# Substitutions in a nanobody against a helix-turn-helix domain protein

The target was a helix-turn-helix domain protein from Coriobacterium glomerans.

Target sequence: MRALTSHGLGAQPNIVPTKFSLTFTETLRALMDAKGLRQVDLQSELISKAYLSKLLRGNIKEPTWRRACAMIDALGISLDEFRALQLQGGLPR

Starting nanobody (VHH), numbered sequentially along the chain: QVQLVESGGSLVQPGGSLRLSCAASGRTLSILVMGWFRQAPGKEREFVAAIELVFGSTNYADSAKGRFTLSRDNTKNTVYLQMNSLKPDDTAVYYCAASKSPDLSTSPESYDYWGQGTQVTVSS

Predicted structure:
């Protein structure tokens, strides 16, 4: 897989971006707003109402991997697409 | 899985305006970009404009900048292309396209779903 670009003019090594433009929660809220989704639409065995409330209030800064995957699946997009939005959110294209 | 239906194509005089609409239906949760391409007779399909549906970022072809404005209504799963100052060179079939990727690509190969097109004719 081709890596994201890094610094410099010549050939760039394959690197993973080191900084997201948005937090997980900011990206999640943007997708929920854009798609008209409510908290109940994201709930599952791993993702309780109480958990979502804490996450959206900022009491949980980042979900565990399994919980992130579950919420992203419920949004109807892939992990790669969520990550791309998180990297580019709020930045000029 | 996703159906795109364009409307609004018409015959107009040079300098005129049109608004094209594209409504998406089906499994629309997966769509992150919607856009417009056009194809004149004997030419390849070319990029016109695209909008990323989450943050509203847009990309316009040079031929569209300053004359065309792309907007969205997420509650209706619809995008609009307002075309002003139309020229004969804008005559084409306009196709709505949608992508599961958030990239505002200018390449038709990057788009997962296509409408059947709407004819725009700019002529005296």
């Amino acid at each position: 897989m081709r890596a994201l670009t890094s610094h410099g003019l010549g050939a760039q090594p394959n690197i993973v971006p080191t900084k997201f433009s948005l937090t997980f929660t900011e990206t999640l809220r943007a997708l929920m707003d854009a798609k008209g989704l409510r908290q109940v639409d994201l709930q599952s065995e791993l993702i309780s109402k109480a958990y979502l409330s804490k996450l959206l209030r900022g009491n949980i800064k980042e979900p565990t991997w399994r919980r992130a995957c579950a919420m992203i699946d419920a949004l109807g997009i892939s992990l790669d697409e969520f990550r791309a939005l998180q990297l580019q959110g709020g930045l000029p294209r | 899985q996703v159906q795109l239906v364009e409307s609004g194509g018409s015959l107009v005089q040079p300098g005129g305006s049109l608004r094209l609409s594209c409504a998406a239906s089906g499994r629309t949760l997966s769509i992150l970009v919607m856009g417009w391409f056009r194809q004149a007779p004997g030419k390849e399909r070319e990029f016109v404009a695209a909008i990323e549906l989450v943050f509203g970022s847009t990309n316009y072809a040079d031929s569209a900048k300053g004359r065309f404005t792309l907007s969205r209504d997420n509650t209706k799963n619809t995008v609009y292309l307002q075309m002003n100052s139309l020229k004969p060179d804008d005559t084409a079939v306009y196709y709505c396209a949608a992508s599961k990727s958030p990239d505002l690509s200018t390449s038709p190969e990057s788009y997962d779903y296509w409408g059947q097109g709407t004819q725009v004719t700019v002529s005296s």

All structures and outcomes here were computed, and none was confirmed by experiment.

## L29S

Binder residue L29, in CDR1, packed against target K35 and L37 and made a backbone hydrogen bond to K35. Replacing it with serine reduced predicted binding. The variant could not be placed reliably on the target, possibly because a small polar side chain cannot cover the nonpolar surface that leucine did. The starting design remained the parent sequence.

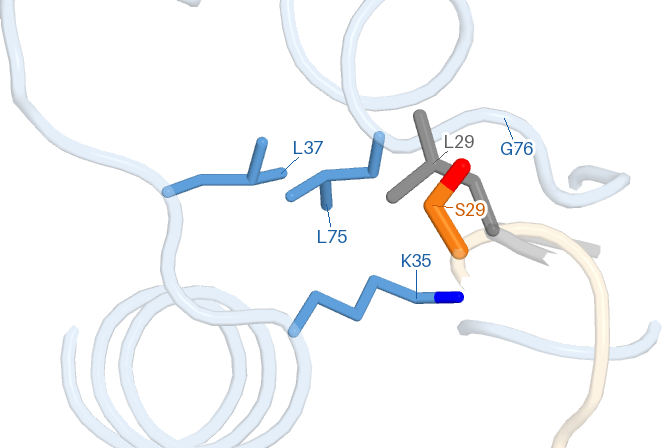
L29S near target K35, L37, L75 and G76, with the old side chain gray, the new one orange and target residues blue. The close-ups each come from a single predicted structure, whose polar contacts are dashed; a bond that most other predictions lack is treated as absent in the text.

## L29S+K100T

This variant combined the same loss of leucine beside target K35 and L37 with a substitution at CDR3 residue K100, which only grazed target E81. The predicted effect was strongly negative, and the binding geometry was uncertain. Since the pair fared worse than L29S alone, removing a positive charge near E81 may have added to the cost.

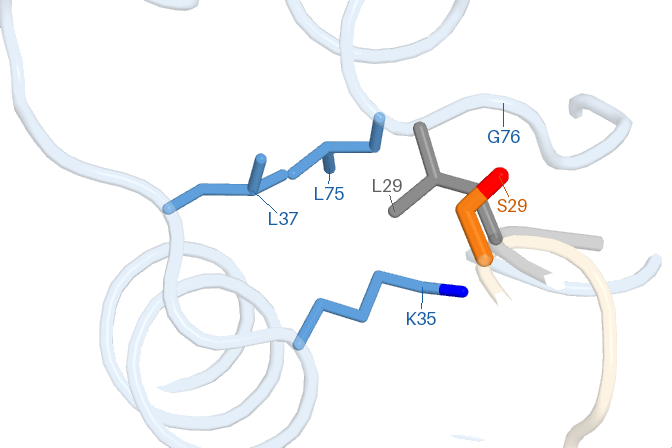
The L29S substitution of this pair, with target K35, L37, L75 and G76.

## L29I

Here the leucine lying against target K35 and L37 became its isomer, isoleucine. Predicted affinity was lower. I29 kept the backbone hydrogen bond and both packing partners, and also reached target L75, so the contacts did not explain the decline. Isoleucine branches closer to the backbone, which may have suited the loop less well.

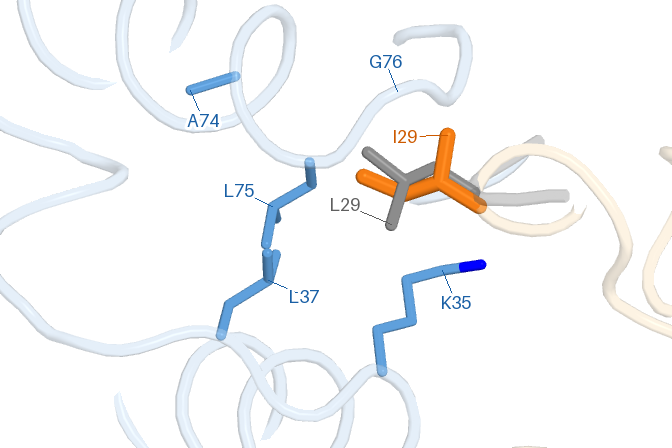
L29I with target K35, L37, A74, L75 and G76.

## L53Y+K100P

Both binder positions were peripheral: L53, in CDR2, brushed target A34, and K100 brushed target E81. The variant was a much poorer predicted binder, with no dependable pose. Proline restricts the backbone and tyrosine adds bulk, so either could have disturbed a loop, but their effects could not be separated.

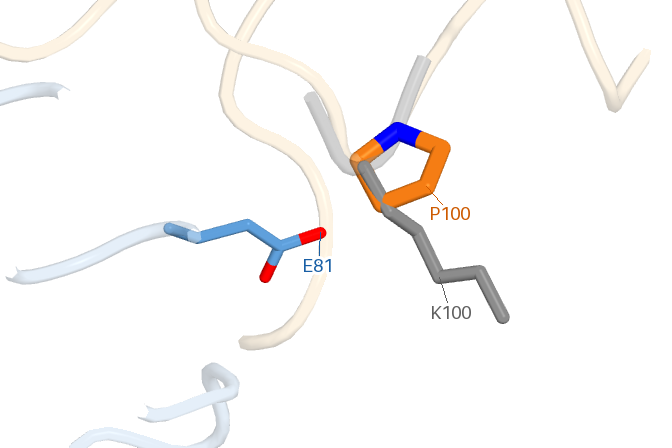
K100P with target E81.

## S57I

In CDR2, S57 had no persistent contact with the target. With isoleucine in its place, predicted binding was improved. I57 packed against target R93, the last residue of the chain. Elsewhere, binder E52 gained packing on target L85, and binder P102 gained a backbone hydrogen bond to target Q88.

Arginine has a nonpolar stretch beneath its charged tip, and the larger hydrophobic side chain probably made use of it while helping neighboring residues settle. This variant became the parent sequence.

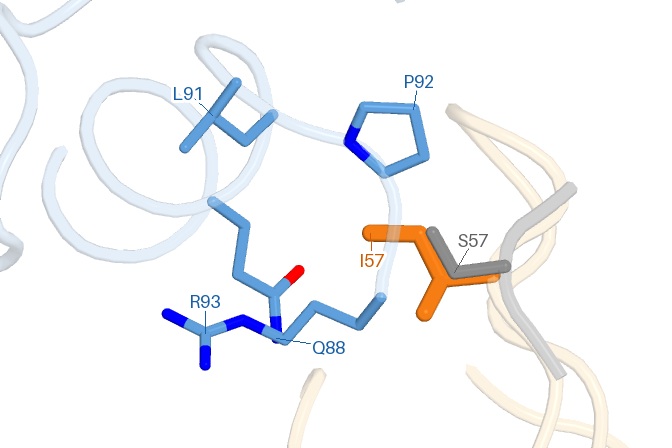
S57I with target Q88, L91, P92 and R93.

## L53S

Binder L53, in marginal contact with target A34, was changed to serine. The variant was inferior by the score and was not kept. S53 grazed A34 just as leucine had, so target contacts offered no explanation. Leucine may instead have supported the shape of CDR2.

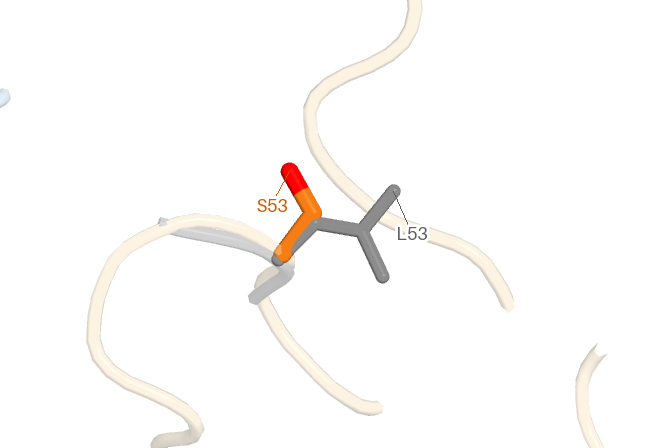
L53S, with no target residue close enough to be drawn.

## L104V+E109G

Neither of these CDR3 residues made lasting contact with the target. The predicted effect of changing both was positive. V104 and G109 also stayed out of steady contact, and binder E52 lost its packing on target L85, so the contacts did not account for the gain. A change in loop conformation or charge was possible, though neither substitution could be credited alone. Both joined S57I in the parent sequence.

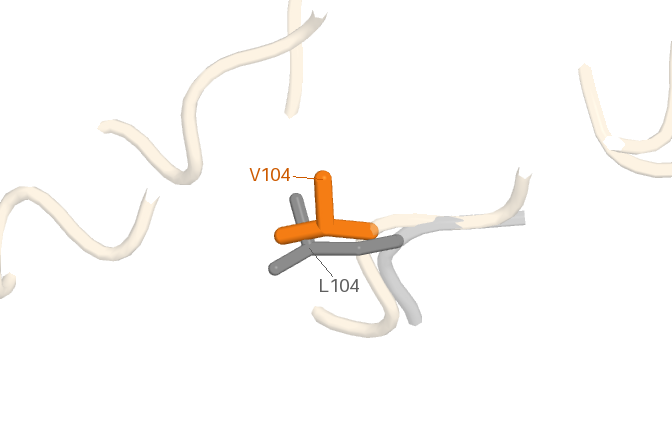
L104V, which has no target residue near enough to show.

## L29T+I31G

In CDR1, both L29 and I31 formed backbone hydrogen bonds to target K35, and L29 also packed on K35 and target L37. Substituting threonine and glycine made predicted affinity far lower, and no reliable complex emerged. The pair removed hydrophobic bulk and added flexibility, which plausibly loosened the loop that presented those backbone groups.

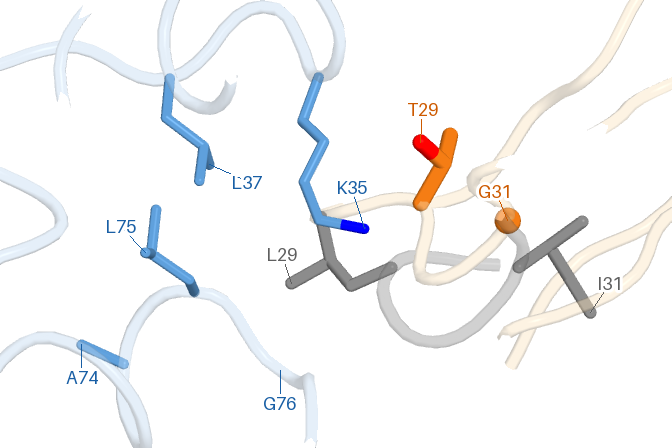
L29T+I31G with target K35, L37, A74, L75 and G76.

## F55L

The ring of F55, in CDR2, lay against target L22, A30, L85 and G89. Leucine at this position sharply reduced predicted binding. L55 still packed on L22 and L85 and also met target Q88, but it no longer reached A30 or G89. Hydrophobicity alone seemed insufficient: the small alanine and glycine probably left room that a broad, flat ring filled better.

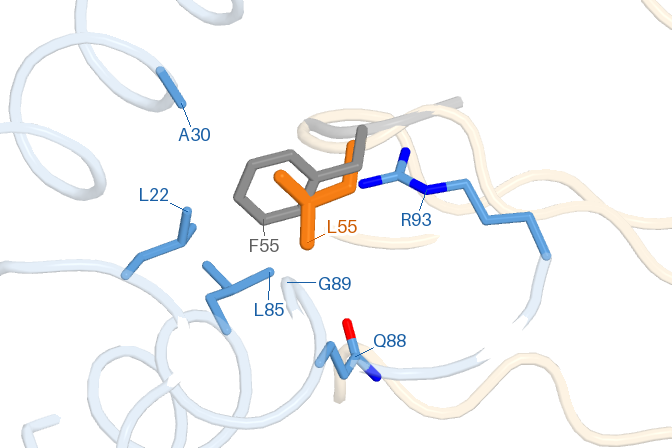
F55L with target L22, A30, L85, Q88, G89 and R93.

## L53E+S101T

Binder L53 lay at the edge of target A34, and S101, in CDR3, at the edge of target E81. The double variant was a poorer predicted binder. E53 made only glancing contact with target A34 and K35, forming no salt bridge with the lysine, while T101 still just grazed E81. As with L53S, losing leucine may have weakened CDR2, although S101T could also have contributed.

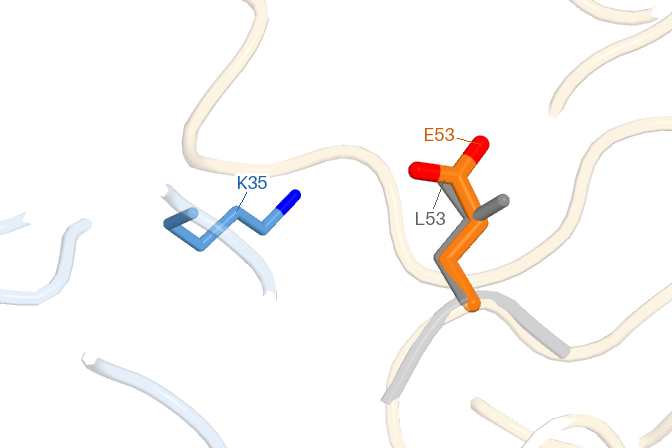
L53E with target K35.

## S30D+L32Y

In CDR1, S30 lightly touched target K35, G76 and I77, while L32 packed against target I77, E81 and L85. The variant was far inferior by the score and lacked a trustworthy pose. Tyrosine may have been too large for the leucine's site, or aspartate may have put a charge too near nonpolar surface. The pair did not distinguish these explanations.

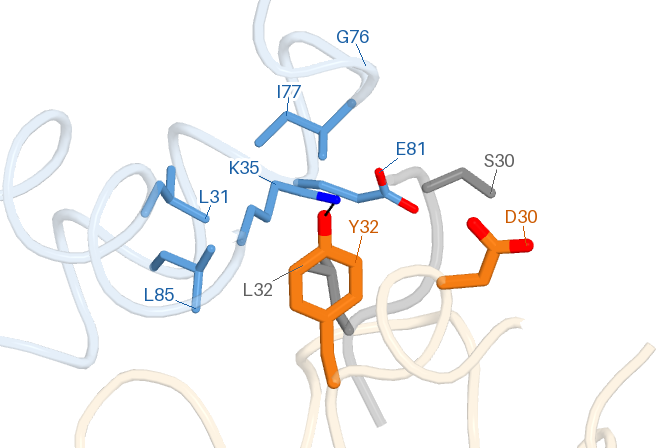
S30D+L32Y with target L31, K35, G76, I77, E81 and L85.

## I31D

Binder I31, which hydrogen-bonded to target K35 through its backbone, was replaced by aspartate. Predicted binding was greatly reduced, and the variant's position on the target became uncertain. A bond made by the backbone can still depend on the side chain. Isoleucine may have held CDR1 in shape in a way that a short, charged residue could not.

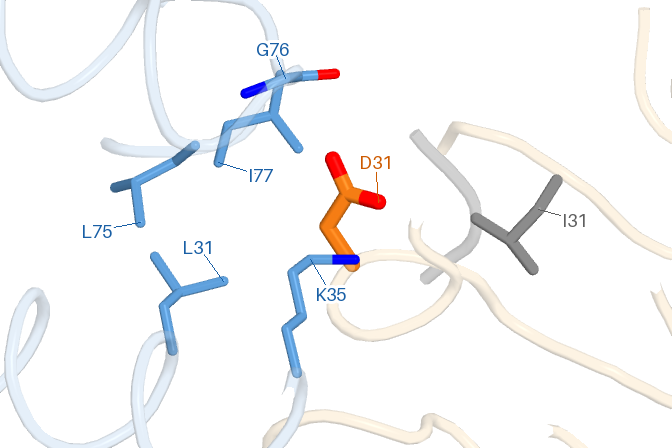
I31D laid onto the earlier design's pose, with target L31, K35, L75, G76 and I77.

## E52Q

At this stage E52, in CDR2, only skimmed target L85 and Q88. Exchanging it for glutamine gave higher predicted affinity. Q52 formed a hydrogen bond to Q88, and that target residue also gained packing from binder F55 and a hydrogen bond from binder D103. Binder V54 lost its packing on target L31.

Glutamine is about the size of glutamate, but it is neutral and can both donate and accept hydrogen bonds. That likely suited a site between a target amide and a leucine. E52Q was carried into the parent sequence.

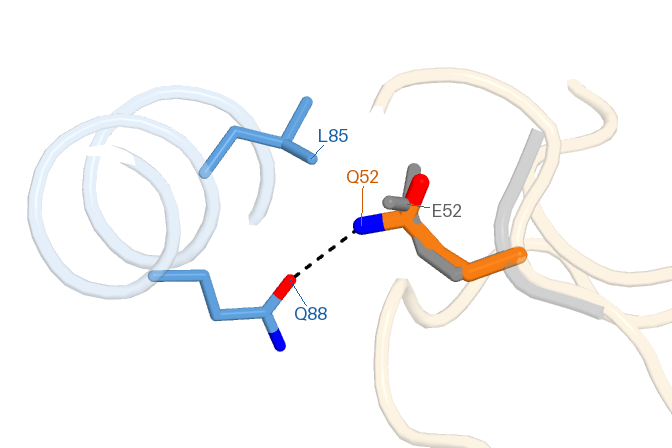
E52Q with target L85 and Q88.

## L32I

Isoleucine replaced binder L32, which rested on target I77, E81 and L85. The predicted effect was negative. I32 packed only on L85, and binder D103 lost its hydrogen bond to target Q88. Leucine's branch, farther from the backbone, apparently spanned this surface better.

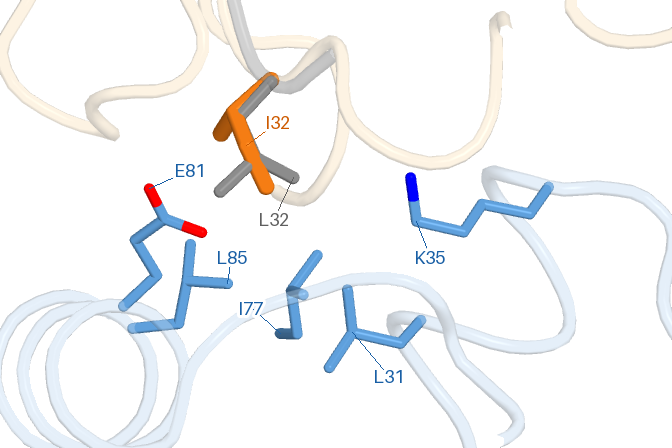
L32I with target L31, K35, I77, E81 and L85.

## I31R

Binder I31, with its backbone bond to target K35, was next changed to arginine. This was a far poorer predicted binder, for which no convincing pose was found. Both a negative and a positive residue had now been unfavorable here, suggesting a need for a compact hydrophobic side chain rather than a particular charge.

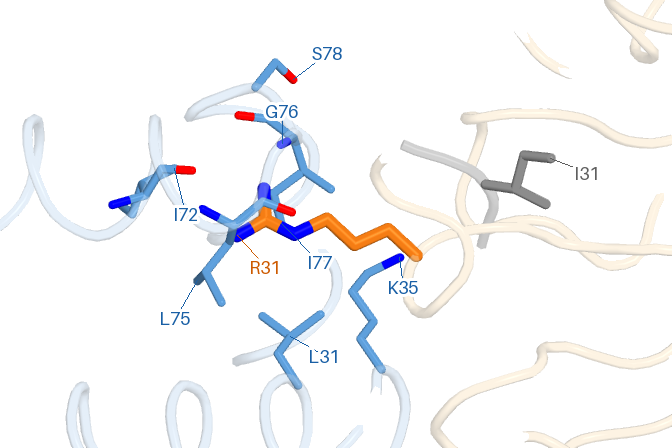
I31R superimposed on the earlier design's pose, with target L31, K35, I72, L75, G76, I77 and S78.

## F55A

In the current parent sequence, F55 packed against target L22, A30, L85, Q88 and G89. Trimming it to alanine left predicted affinity much lower, with no well-defined placement on the target. A methyl group presumably left most of the ring's space empty, consistent with the result for leucine.

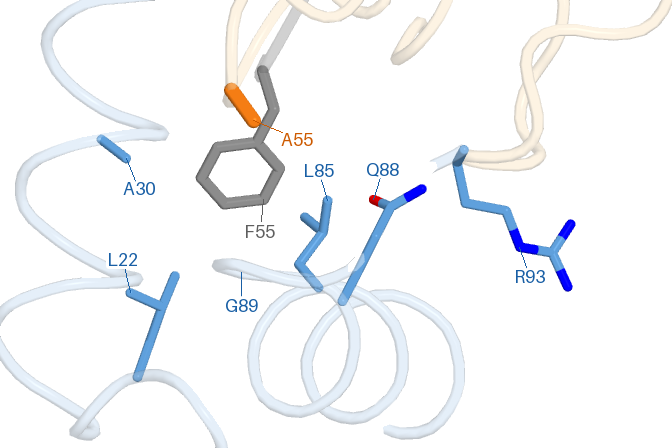
F55A with target L22, A30, L85, Q88, G89 and R93.

## F55D

Aspartate then replaced the same ring, amid target L22, A30, L85, Q88 and G89. The predicted effect was again strongly negative, and the pose was unresolved. Besides being too small, aspartate would probably have had to shed water to enter this largely nonpolar site.

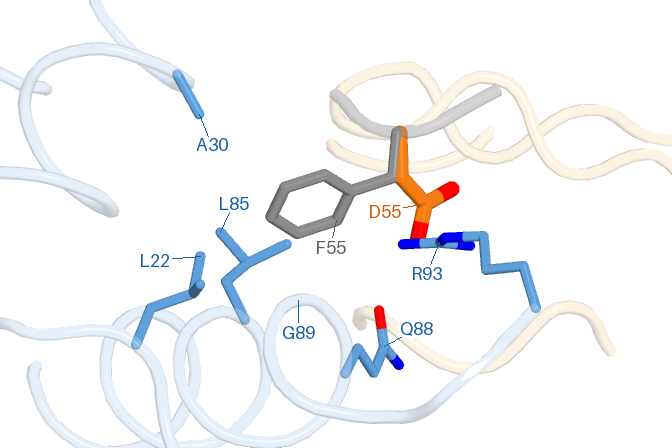
F55D overlaid on the earlier design's pose, with target L22, A30, L85, Q88, G89 and R93.

## L29S+D103V

Binder L29 still packed on target K35 and L37, and D103, in CDR3, hydrogen-bonded to target Q88. With serine and valine at these positions, predicted binding was reduced. S29 retained the backbone bond to K35 but lost the packing, and V103 made only faint contact with Q88. Either loss could have mattered, though L29S alone had already been unfavorable in the starting design. The parent sequence stayed as it was.

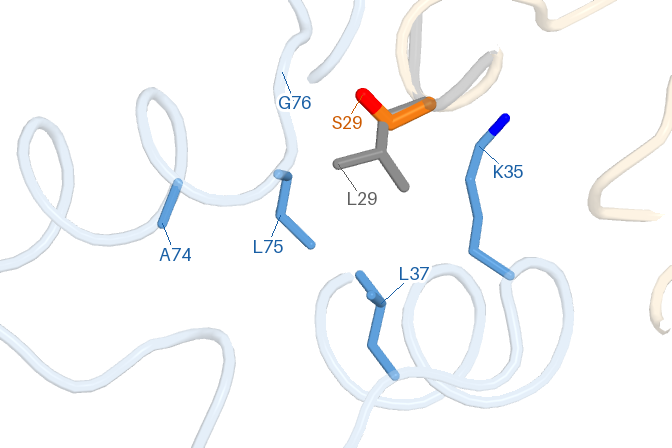
L29S from this pair, with target K35, L37, A74, L75 and G76.

## The final design

The best design carried E52Q+S57I+L104V+E109G. It was a far better predicted binder than the starting nanobody, and its interface was modelled with confidence.

Final sequence: QVQLVESGGSLVQPGGSLRLSCAASGRTLSILVMGWFRQAPGKEREFVAAIQLVFGITNYADSAKGRFTLSRDNTKNTVYLQMNSLKPDDTAVYYCAASKSPDVSTSPGSYDYWGQGTQVTVSS

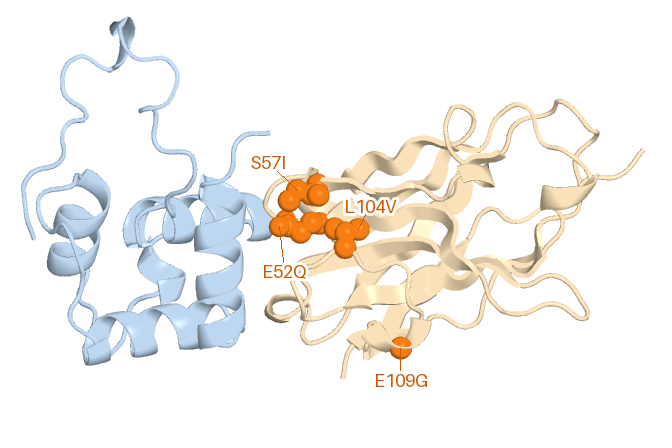
The whole final complex, with the target pale blue, the binder pale orange and side chains that differ from the start as orange spheres.

## What the predictions favored for this target

The predictions favored closely fitting hydrophobic residues on the target's helical surface. Binder F55 supplied an aromatic ring against target L22, A30, L85, Q88 and G89, and leucine was preferred to isoleucine at binder positions 29 and 32. I31 appeared to support CDR1, whose backbone bonded to target K35. Binder V54 and P102 also packed on target L85, and framework N74 bonded to the backbone of target A34, although these positions were never varied.

Around target Q88, the favored arrangement was polar, with hydrogen bonds from a neutral Q52, from D103 and from the backbone of P102 in the binder. Isoleucine at binder position 57 added packing on target R93. Binder V104 and G109 were favored as a pair, for reasons the contacts left open.

The predictions argued against smaller or charged residues at binder position 55, a charge of either sign at 31, serine at 29, and polar replacements for L53. At the main packing positions, even a hydrophobic residue of a different shape lowered predicted binding.